Student: The target is a DUF721 domain-containing protein from Coxiellaceae: MQTHDPKSIKQCFQSRSLRLIVQQVRKILAIEKCLNQILPTEIISHYRIVNISQKTLILQLENSALATRVYYLIPHLLEQFTKQKLIGIQKVQCKVCPDFHRVKI
The starting nanobody is: EVQLVESGGGQVETGGSLRLSCQASGSLFSLYIMAWFRQRPGKEREFVATIFPSGIDTTYGSSVKGRFTISRDNAKSTVYLQMNSLKPEDTAVYYCYAKFYYLDSWGQGTQVTVSS

This is the structural model for those sequences.
Amino acid sequence: MQTHDPKSIKQCFQSRSLRLIVQQVRKILAIEKCLNQILPTEIISHYRIVNISQKTLILQLENSALATRVYYLIPHLLEQFTKQKLIGIQKVQCKVCPDFHRVKI
Amino acid sequence: EVQLVESGGGQVETGGSLRLSCQASGSLFSLYIMAWFRQRPGKEREFVATIFPSGIDTTYGSSVKGRFTISRDNAKSTVYLQMNSLKPEDTAVYYCYAKFYYLDSWGQGTQVTVSS
């Protein structure tokens, strides 16, 4: 990997990092769009995405009643993820956070 | 983090119009899903409208659909709510809301009063 153009290597690395960030942002927004299409619109302020892996989406919910509502919608969410080509998301986990609003900074 | 400041509230007669603005400060406004909520007297805060970063994907609460329009100008870091055909039932404090991933933020609210 030794070249006489070290600036070119650094530029390639920096460009690759930006591309990965842009790809992750697009994935987050595609997931949010699916959530908006399937979940009741009034709960947009009562959940948040806390982890996105290639296979598992983890949602944090304000309370157990909302978590139960979302749980029964998971099959529809997964179907929509497939339609949107969110490849690899196979599982949605719901976690209830008692201090939901105190996580805001 | 993003800070949100609403403006454009006030008093208007039934059938009138108002345009609310929400100015965002901080970075990365163009990544945020923006929304308006309202709290009517004696009621819980309720959803009004949302708009995705593209400016194209919008959703409205059933009580305002067809009368209210949400829009955004990413260059000015501003989201708008055009409220037409206002009714006394639209009297509320209106709040701007921003959401991205695990981050969210609320504005301080602006009062809208619709007189009969």

Tutor: Every structure and outcome here reflects a model's prediction of the interface rather than a laboratory measurement.

Student: Numbering sequentially along each chain, the first trial changes the binder's proline 53 to threonine, tyrosine 97 to aspartate, lysine 99 to tyrosine and tyrosine 101 to asparagine. What happens?

Tutor: The set is predicted to be very harmful, with no reliable pose. In the starting design, our reference, CDR3's Lys99 hydrogen-bonds to the target backbone at Ile44 and Tyr47, while Tyr101 rests against target Ile28, Ile49 and Ile52. Both roles may suffer, but four simultaneous substitutions obscure the cause.

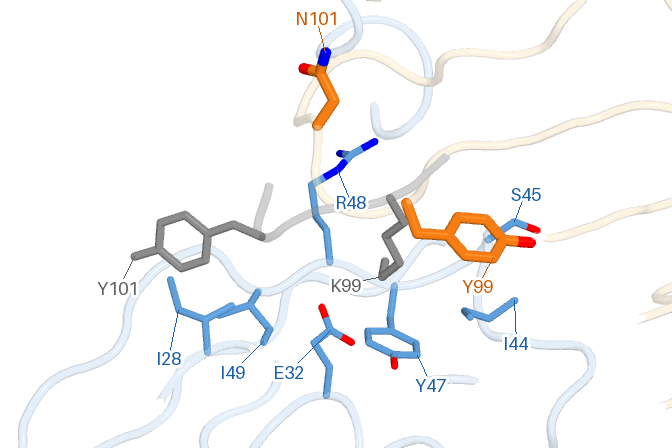
Lysine 99 to tyrosine and tyrosine 101 to asparagine near target Ile28, Ile44 and Tyr47, with old side chains gray, new ones orange and target residues blue. These views use one predicted model apiece and draw its polar contacts as dashes; the discussion ignores those that don't recur across predictions.

Student: What about aspartate 57 to tyrosine, threonine 59 to leucine, tyrosine 97 to leucine and tyrosine 101 to tryptophan?

Tutor: The calculation strongly disfavors them and cannot place the binder with confidence. CDR2 gives up the charge behind Asp57's salt bridge to target Lys33, and tryptophan may crowd the target's isoleucines.

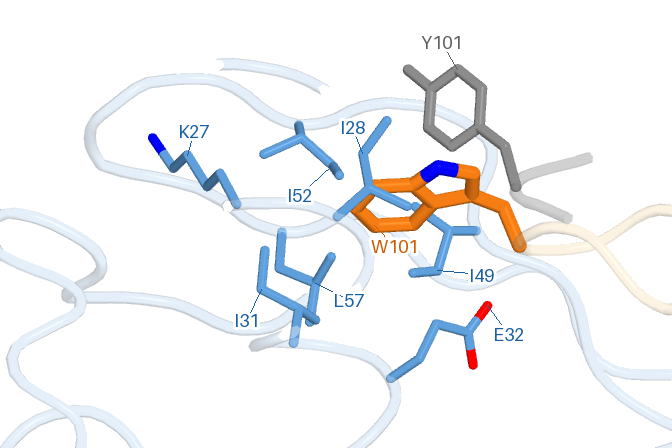
Tyrosine 101 to tryptophan near target Ile28, Ile49 and Ile52.

Student: And aspartate 57 to asparagine, threonine 59 to leucine, tyrosine 102 to phenylalanine and aspartate 104 to asparagine?

Tutor: These are computed to be highly unfavorable, leaving the pose uncertain. Neutral asparagines cannot keep the salt bridges from Asp57 to target Lys33 or from Asp104 to target Arg48 and Lys104. Binder Tyr102 bonds to target Ile49 through its backbone, which phenylalanine could also do, so the charges are likelier suspects.

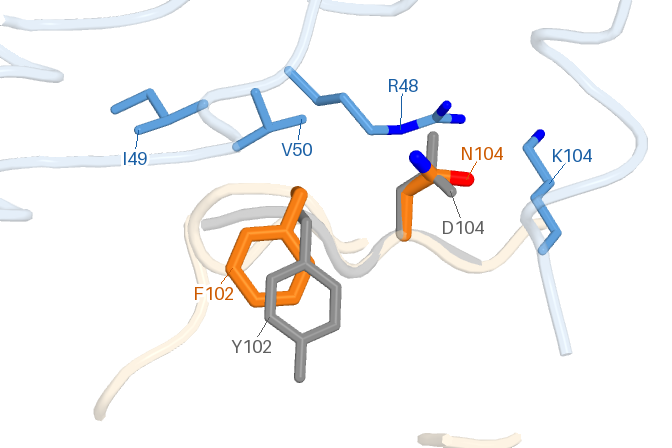
Tyrosine 102 to phenylalanine and aspartate 104 to asparagine near target Arg48, Ile49 and Lys104.

Student: Suppose aspartate 57 to asparagine and aspartate 104 to asparagine come with proline 53 to phenylalanine and lysine 99 to glutamine?

Tutor: That is predicted to be severely harmful, and no dependable complex emerges. The same two charges disappear, and glutamine may not reach the target backbone as Lys99 does.

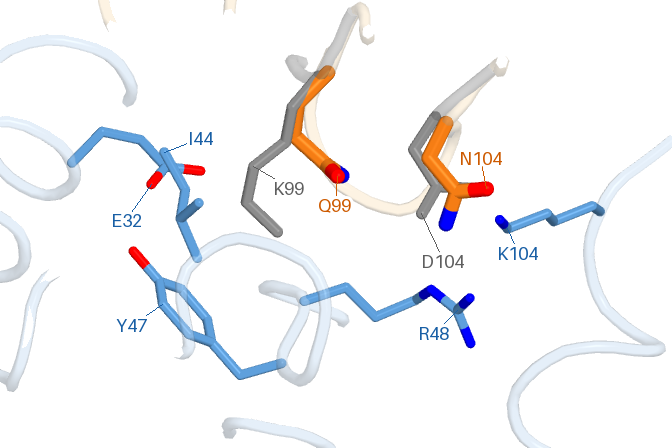
Lysine 99 to glutamine and aspartate 104 to asparagine near target Ile44, Tyr47 and Arg48.

Student: How does lysine 99 to tyrosine fare alone?

Tutor: It is strongly disfavored, enough by itself to unsettle the pose. Lysine's flexible chain lies along target Ile44 and Tyr47, and its amine can donate hydrogen bonds to their backbone carbonyls. A rigid ring probably cannot reproduce that arrangement.

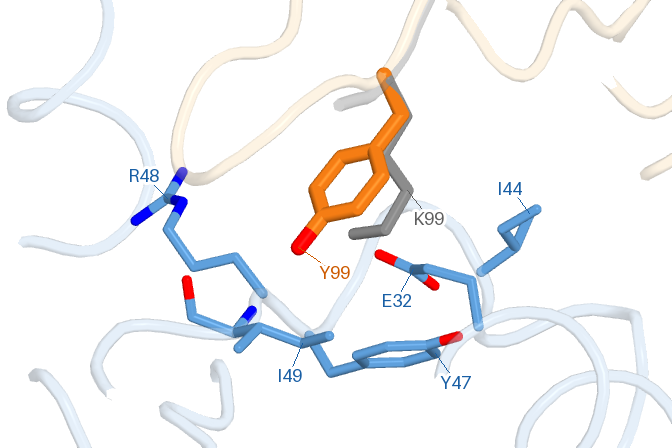
Lysine 99 to tyrosine near target Ile44 and Tyr47.

Student: Next, leucine 31 to phenylalanine with phenylalanine 100 to methionine?

Tutor: The pair is computed to be very unfavorable, without a trustworthy pose. CDR1's Leu31 only grazes the target, whereas Phe100 covers helical target residues Ile28 and Leu29. That patch may need a broad ring, though crowding at binder position 31 is also possible.

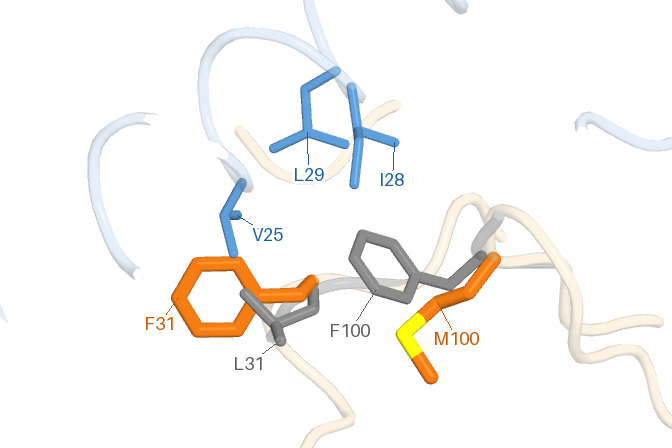
Leucine 31 to phenylalanine and phenylalanine 100 to methionine near target Val25, Ile28 and Leu29.

Student: What of tyrosine 97 to proline with tyrosine 101 to methionine?

Tutor: The calculation weighs heavily against them and finds no convincing placement. Both rings touch the target in the reference, Tyr97 at Ser45. Proline also lacks a backbone NH and may distort the strand entering CDR3.

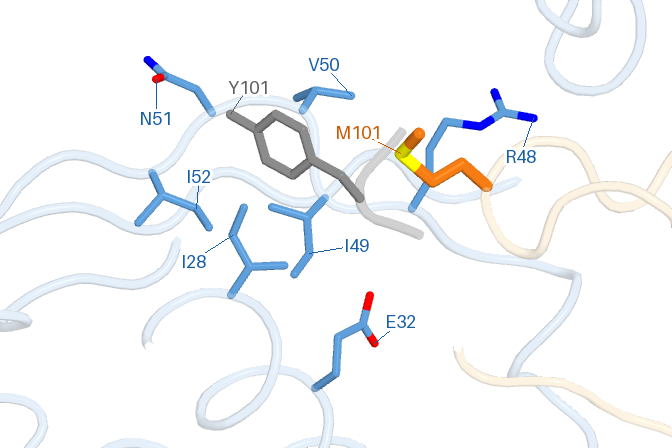
Tyrosine 101 to methionine near target Ile28, Ile49 and Ile52.

Student: And just tyrosine 97 to phenylalanine?

Tutor: This is predicted to be helpful and becomes the reference. The ring keeps target Ser45 and adds Ile44, although binder Phe52 loses touch with target Glu32. Removing the hydroxyl plausibly lets the ring settle against the nonpolar isoleucine.

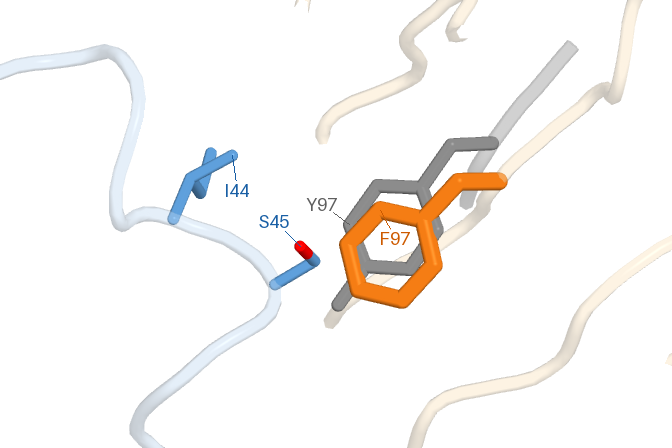
Tyrosine 97 to phenylalanine near target Ile44 and Ser45.

Student: What follows from threonine 50 to phenylalanine, aspartate 57 to tryptophan, threonine 59 to tyrosine and phenylalanine 97 to isoleucine?

Tutor: Together they are computed to be highly unfavorable, and the pose becomes doubtful. Three large rings enter CDR2, where both threonines sit near target Thr41, while Phe97's ring leaves target Ile44 and Ser45. Crowding and lost packing could both contribute.

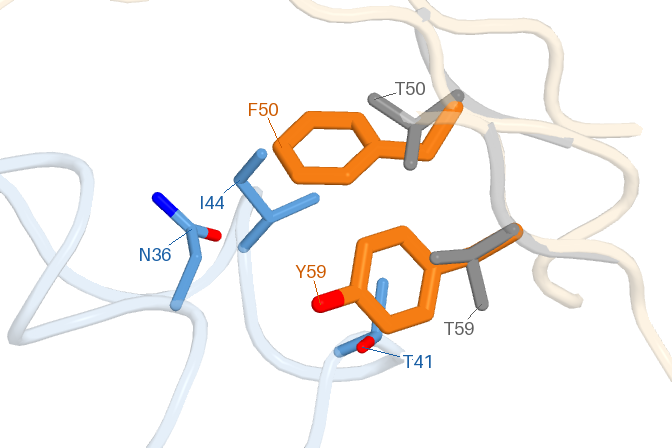
Threonine 59 to tyrosine and threonine 50 to phenylalanine near target Asn36, Thr41 and Ile44.

Student: How about leucine 31 to isoleucine with tyrosine 101 to alanine?

Tutor: The calculation favors the pair, so both carry forward. Ile31 retains the contact with target Val25. Ala101 gives up side-chain packing with target Ile49 and Ile52, but keeps Ile28 and forms a backbone hydrogen bond with Ile49. Binder Ile33 and Pro53 now meet target Leu29, though Lys99 loses its bond to target Ile44. Less bulk may let the binder reseat, but neither substitution is isolated.

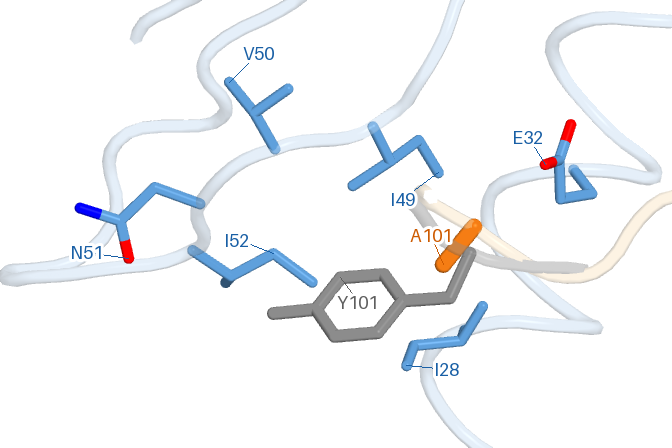
Tyrosine 101 to alanine near target Ile28, Ile49 and Ile52.

Student: What does phenylalanine 52 to arginine do?

Tutor: It is predicted to be very harmful. Phe52 spans Glu32, Lys33 and Asn36 on the target helix, whereas arginine touches only Lys33, a like charge. Binder Asp57 also loses its salt bridge to that lysine. In these surroundings, arginine seems to fit the helix poorly.

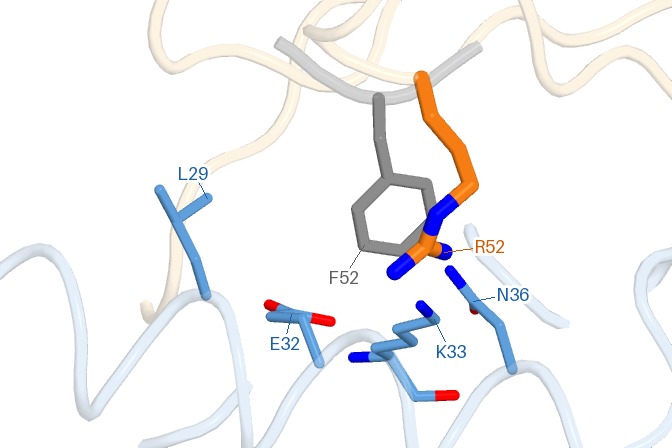
Phenylalanine 52 to arginine near target Glu32, Lys33 and Asn36.

Student: And alanine 101 to aspartate?

Tutor: The calculation strongly disfavors it, yielding no credible pose. Alanine's methyl sits against target Ile28. A carboxylate there would probably be shielded from water and lie close to negatively charged target Glu32.

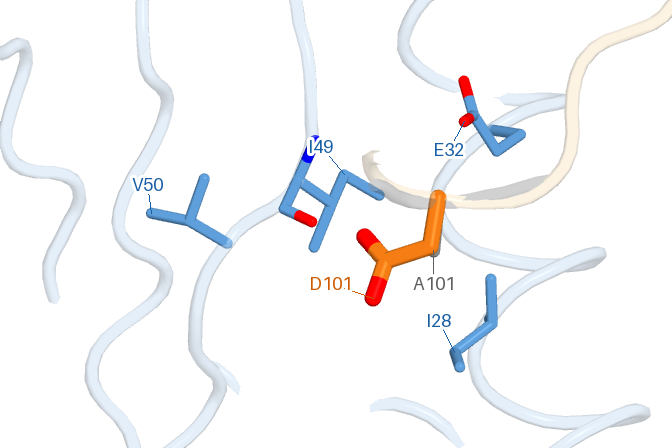
Alanine 101 to aspartate near target Ile28, Glu32 and Ile49.

Student: What about proline 53 to tyrosine?

Tutor: That is computed to be markedly unfavorable. Tyrosine still touches target Leu29, but binder Ile31, Ile33 and Phe52 lose their respective contacts with target Val25, Leu29 and Glu32. The larger ring may push its neighbors off the helix, or CDR2 may need proline's rigidity.

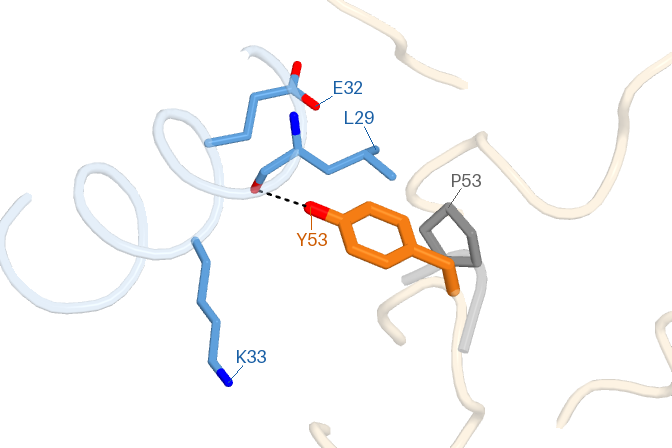
Proline 53 to tyrosine near target Leu29, Glu32 and Lys33.

Student: Now isoleucine 33 to threonine, threonine 50 to serine, phenylalanine 52 to arginine and threonine 59 to asparagine?

Tutor: The combination is predicted to be helpful and becomes the reference. Arg52 lies along target Glu32, Lys33 and Asn36 and hydrogen-bonds to Leu29's backbone. Thr33 trades target Leu29 and Glu32 for Ile44, Ser50 makes little contact, and Asn59 preserves threonine's contacts with target Asn36 and Thr41. Binder Lys99 regains its bond to target Ile44.

Arginine alone is strongly disfavored, so its partners evidently matter. Perhaps the smaller residues at 33 and 50 give it room.

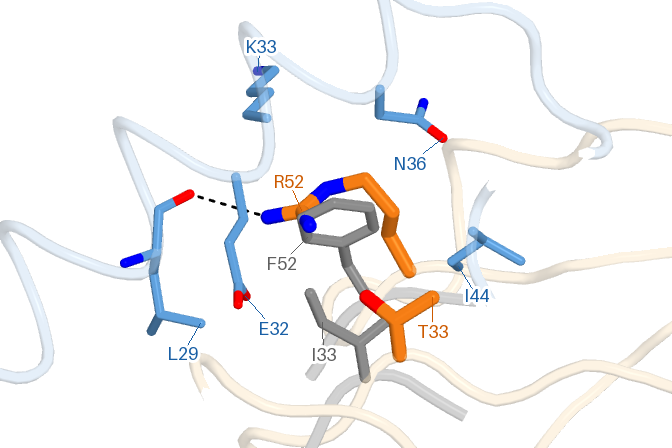
Phenylalanine 52 to arginine and isoleucine 33 to threonine near target Leu29, Glu32 and Ile44.

Student: How do phenylalanine 97 to lysine and alanine 101 to methionine compare?

Tutor: They are strongly disfavored, with no well-defined complex. Lysine brings a charge where Phe97 meets nonpolar target Ile44, and methionine adds length where Ala101 meets target Ile28. Either could be responsible.

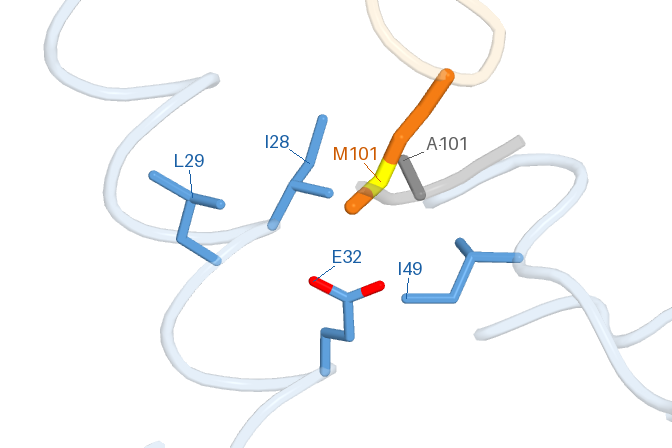
Alanine 101 to methionine near target Ile28, Glu32 and Ile49.

Student: And alanine 101 to threonine?

Tutor: Even this modest substitution is predicted to be very harmful, leaving the pose unresolved. Ala101 touches target Ile28 while its backbone bonds to target Glu32. Since the starting design accommodates tyrosine, size alone is an unlikely explanation; threonine's branching or polarity beside the backbone may matter more.

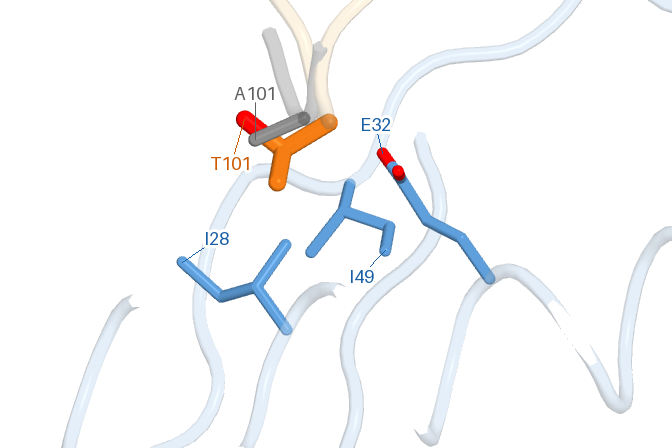
Alanine 101 to threonine near target Ile28, Glu32 and Ile49.

Student: What about leucine 28 to phenylalanine, arginine 52 to phenylalanine, asparagine 59 to threonine and phenylalanine 97 to tyrosine?

Tutor: These are computed to be unfavorable. Binder position 28 makes no lasting contact either way. The three reversions lose the hydrogen bonds to target Leu29 and Asn36 and the ring's contact with Ile44, and binder Asp104 loses its salt bridge to target Arg48. These losses plausibly add up.

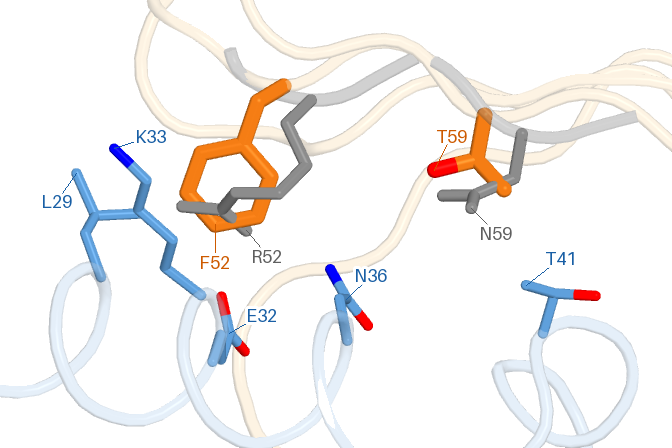
Arginine 52 to phenylalanine and asparagine 59 to threonine near target Leu29, Asn36 and Thr41.

Student: And aspartate 104 to proline?

Tutor: The calculation strongly disfavors it. Binder Asp104 forms salt bridges with target Arg48 and Lys104, while proline holds no persistent contact. Binder Tyr102 also loses its backbone bond to target Ile49, suggesting that proline bends the loop as well as removing the charge.

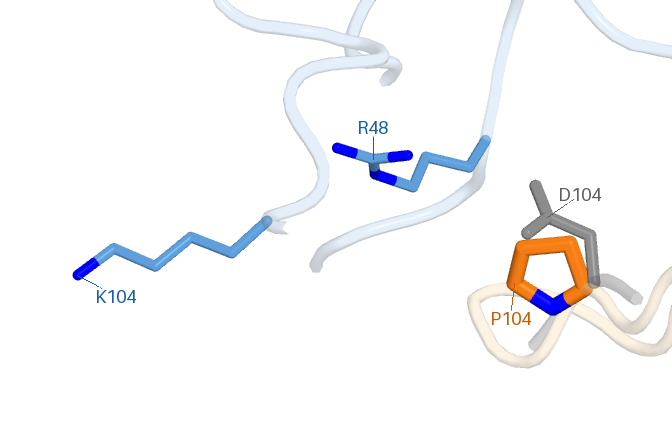
Aspartate 104 to proline near target Arg48 and Lys104.

Student: Which design is best overall?

Tutor: The reference carrying Ile31, Thr33, Ser50, Arg52, Asn59, Phe97 and Ala101 is computed to be far more favorable than the start, with a confidently predicted interface: EVQLVESGGGQVETGGSLRLSCQASGSLFSIYTMAWFRQRPGKEREFVASIRPSGIDTNYGSSVKGRFTISRDNAKSTVYLQMNSLKPEDTAVYYCFAKFAYLDSWGQGTQVTVSS

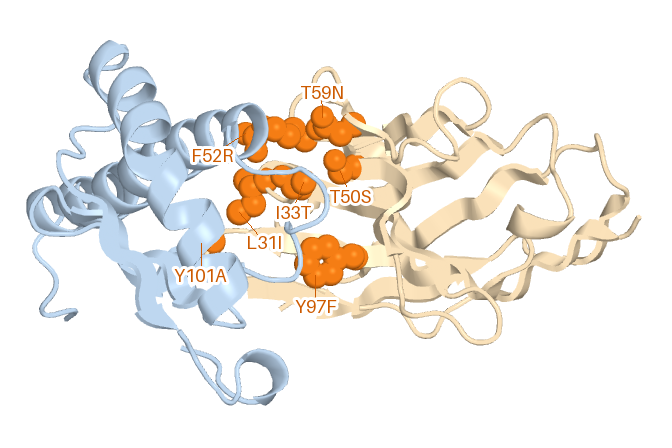
The whole final complex, with the target pale blue, the binder pale orange and side chains that differ from the start as orange spheres.

Student: So what does this target want from a binder?

Tutor: The predictions favor nonpolar rings against the target's Ile44 and Ser45, supplied by binder Phe97 and framework Phe37. Framework Phe47 and Trp106 share this loop, and Phe100 covers target Val25, Ile28 and Leu29.

Among polar contacts, they favor binder Lys99 reaching the target backbone, Asp104 pairing with target Arg48 and Lys104, and Tyr102's backbone bonding to target Ile49. Arg52 suits the target helix when accompanied by Thr33, Ser50 and Asn59, and alanine suits binder position 101.

They disfavor tyrosine at binder positions 53 or 99, aspartate or threonine at 101, proline at 104, and arginine at 52 introduced alone.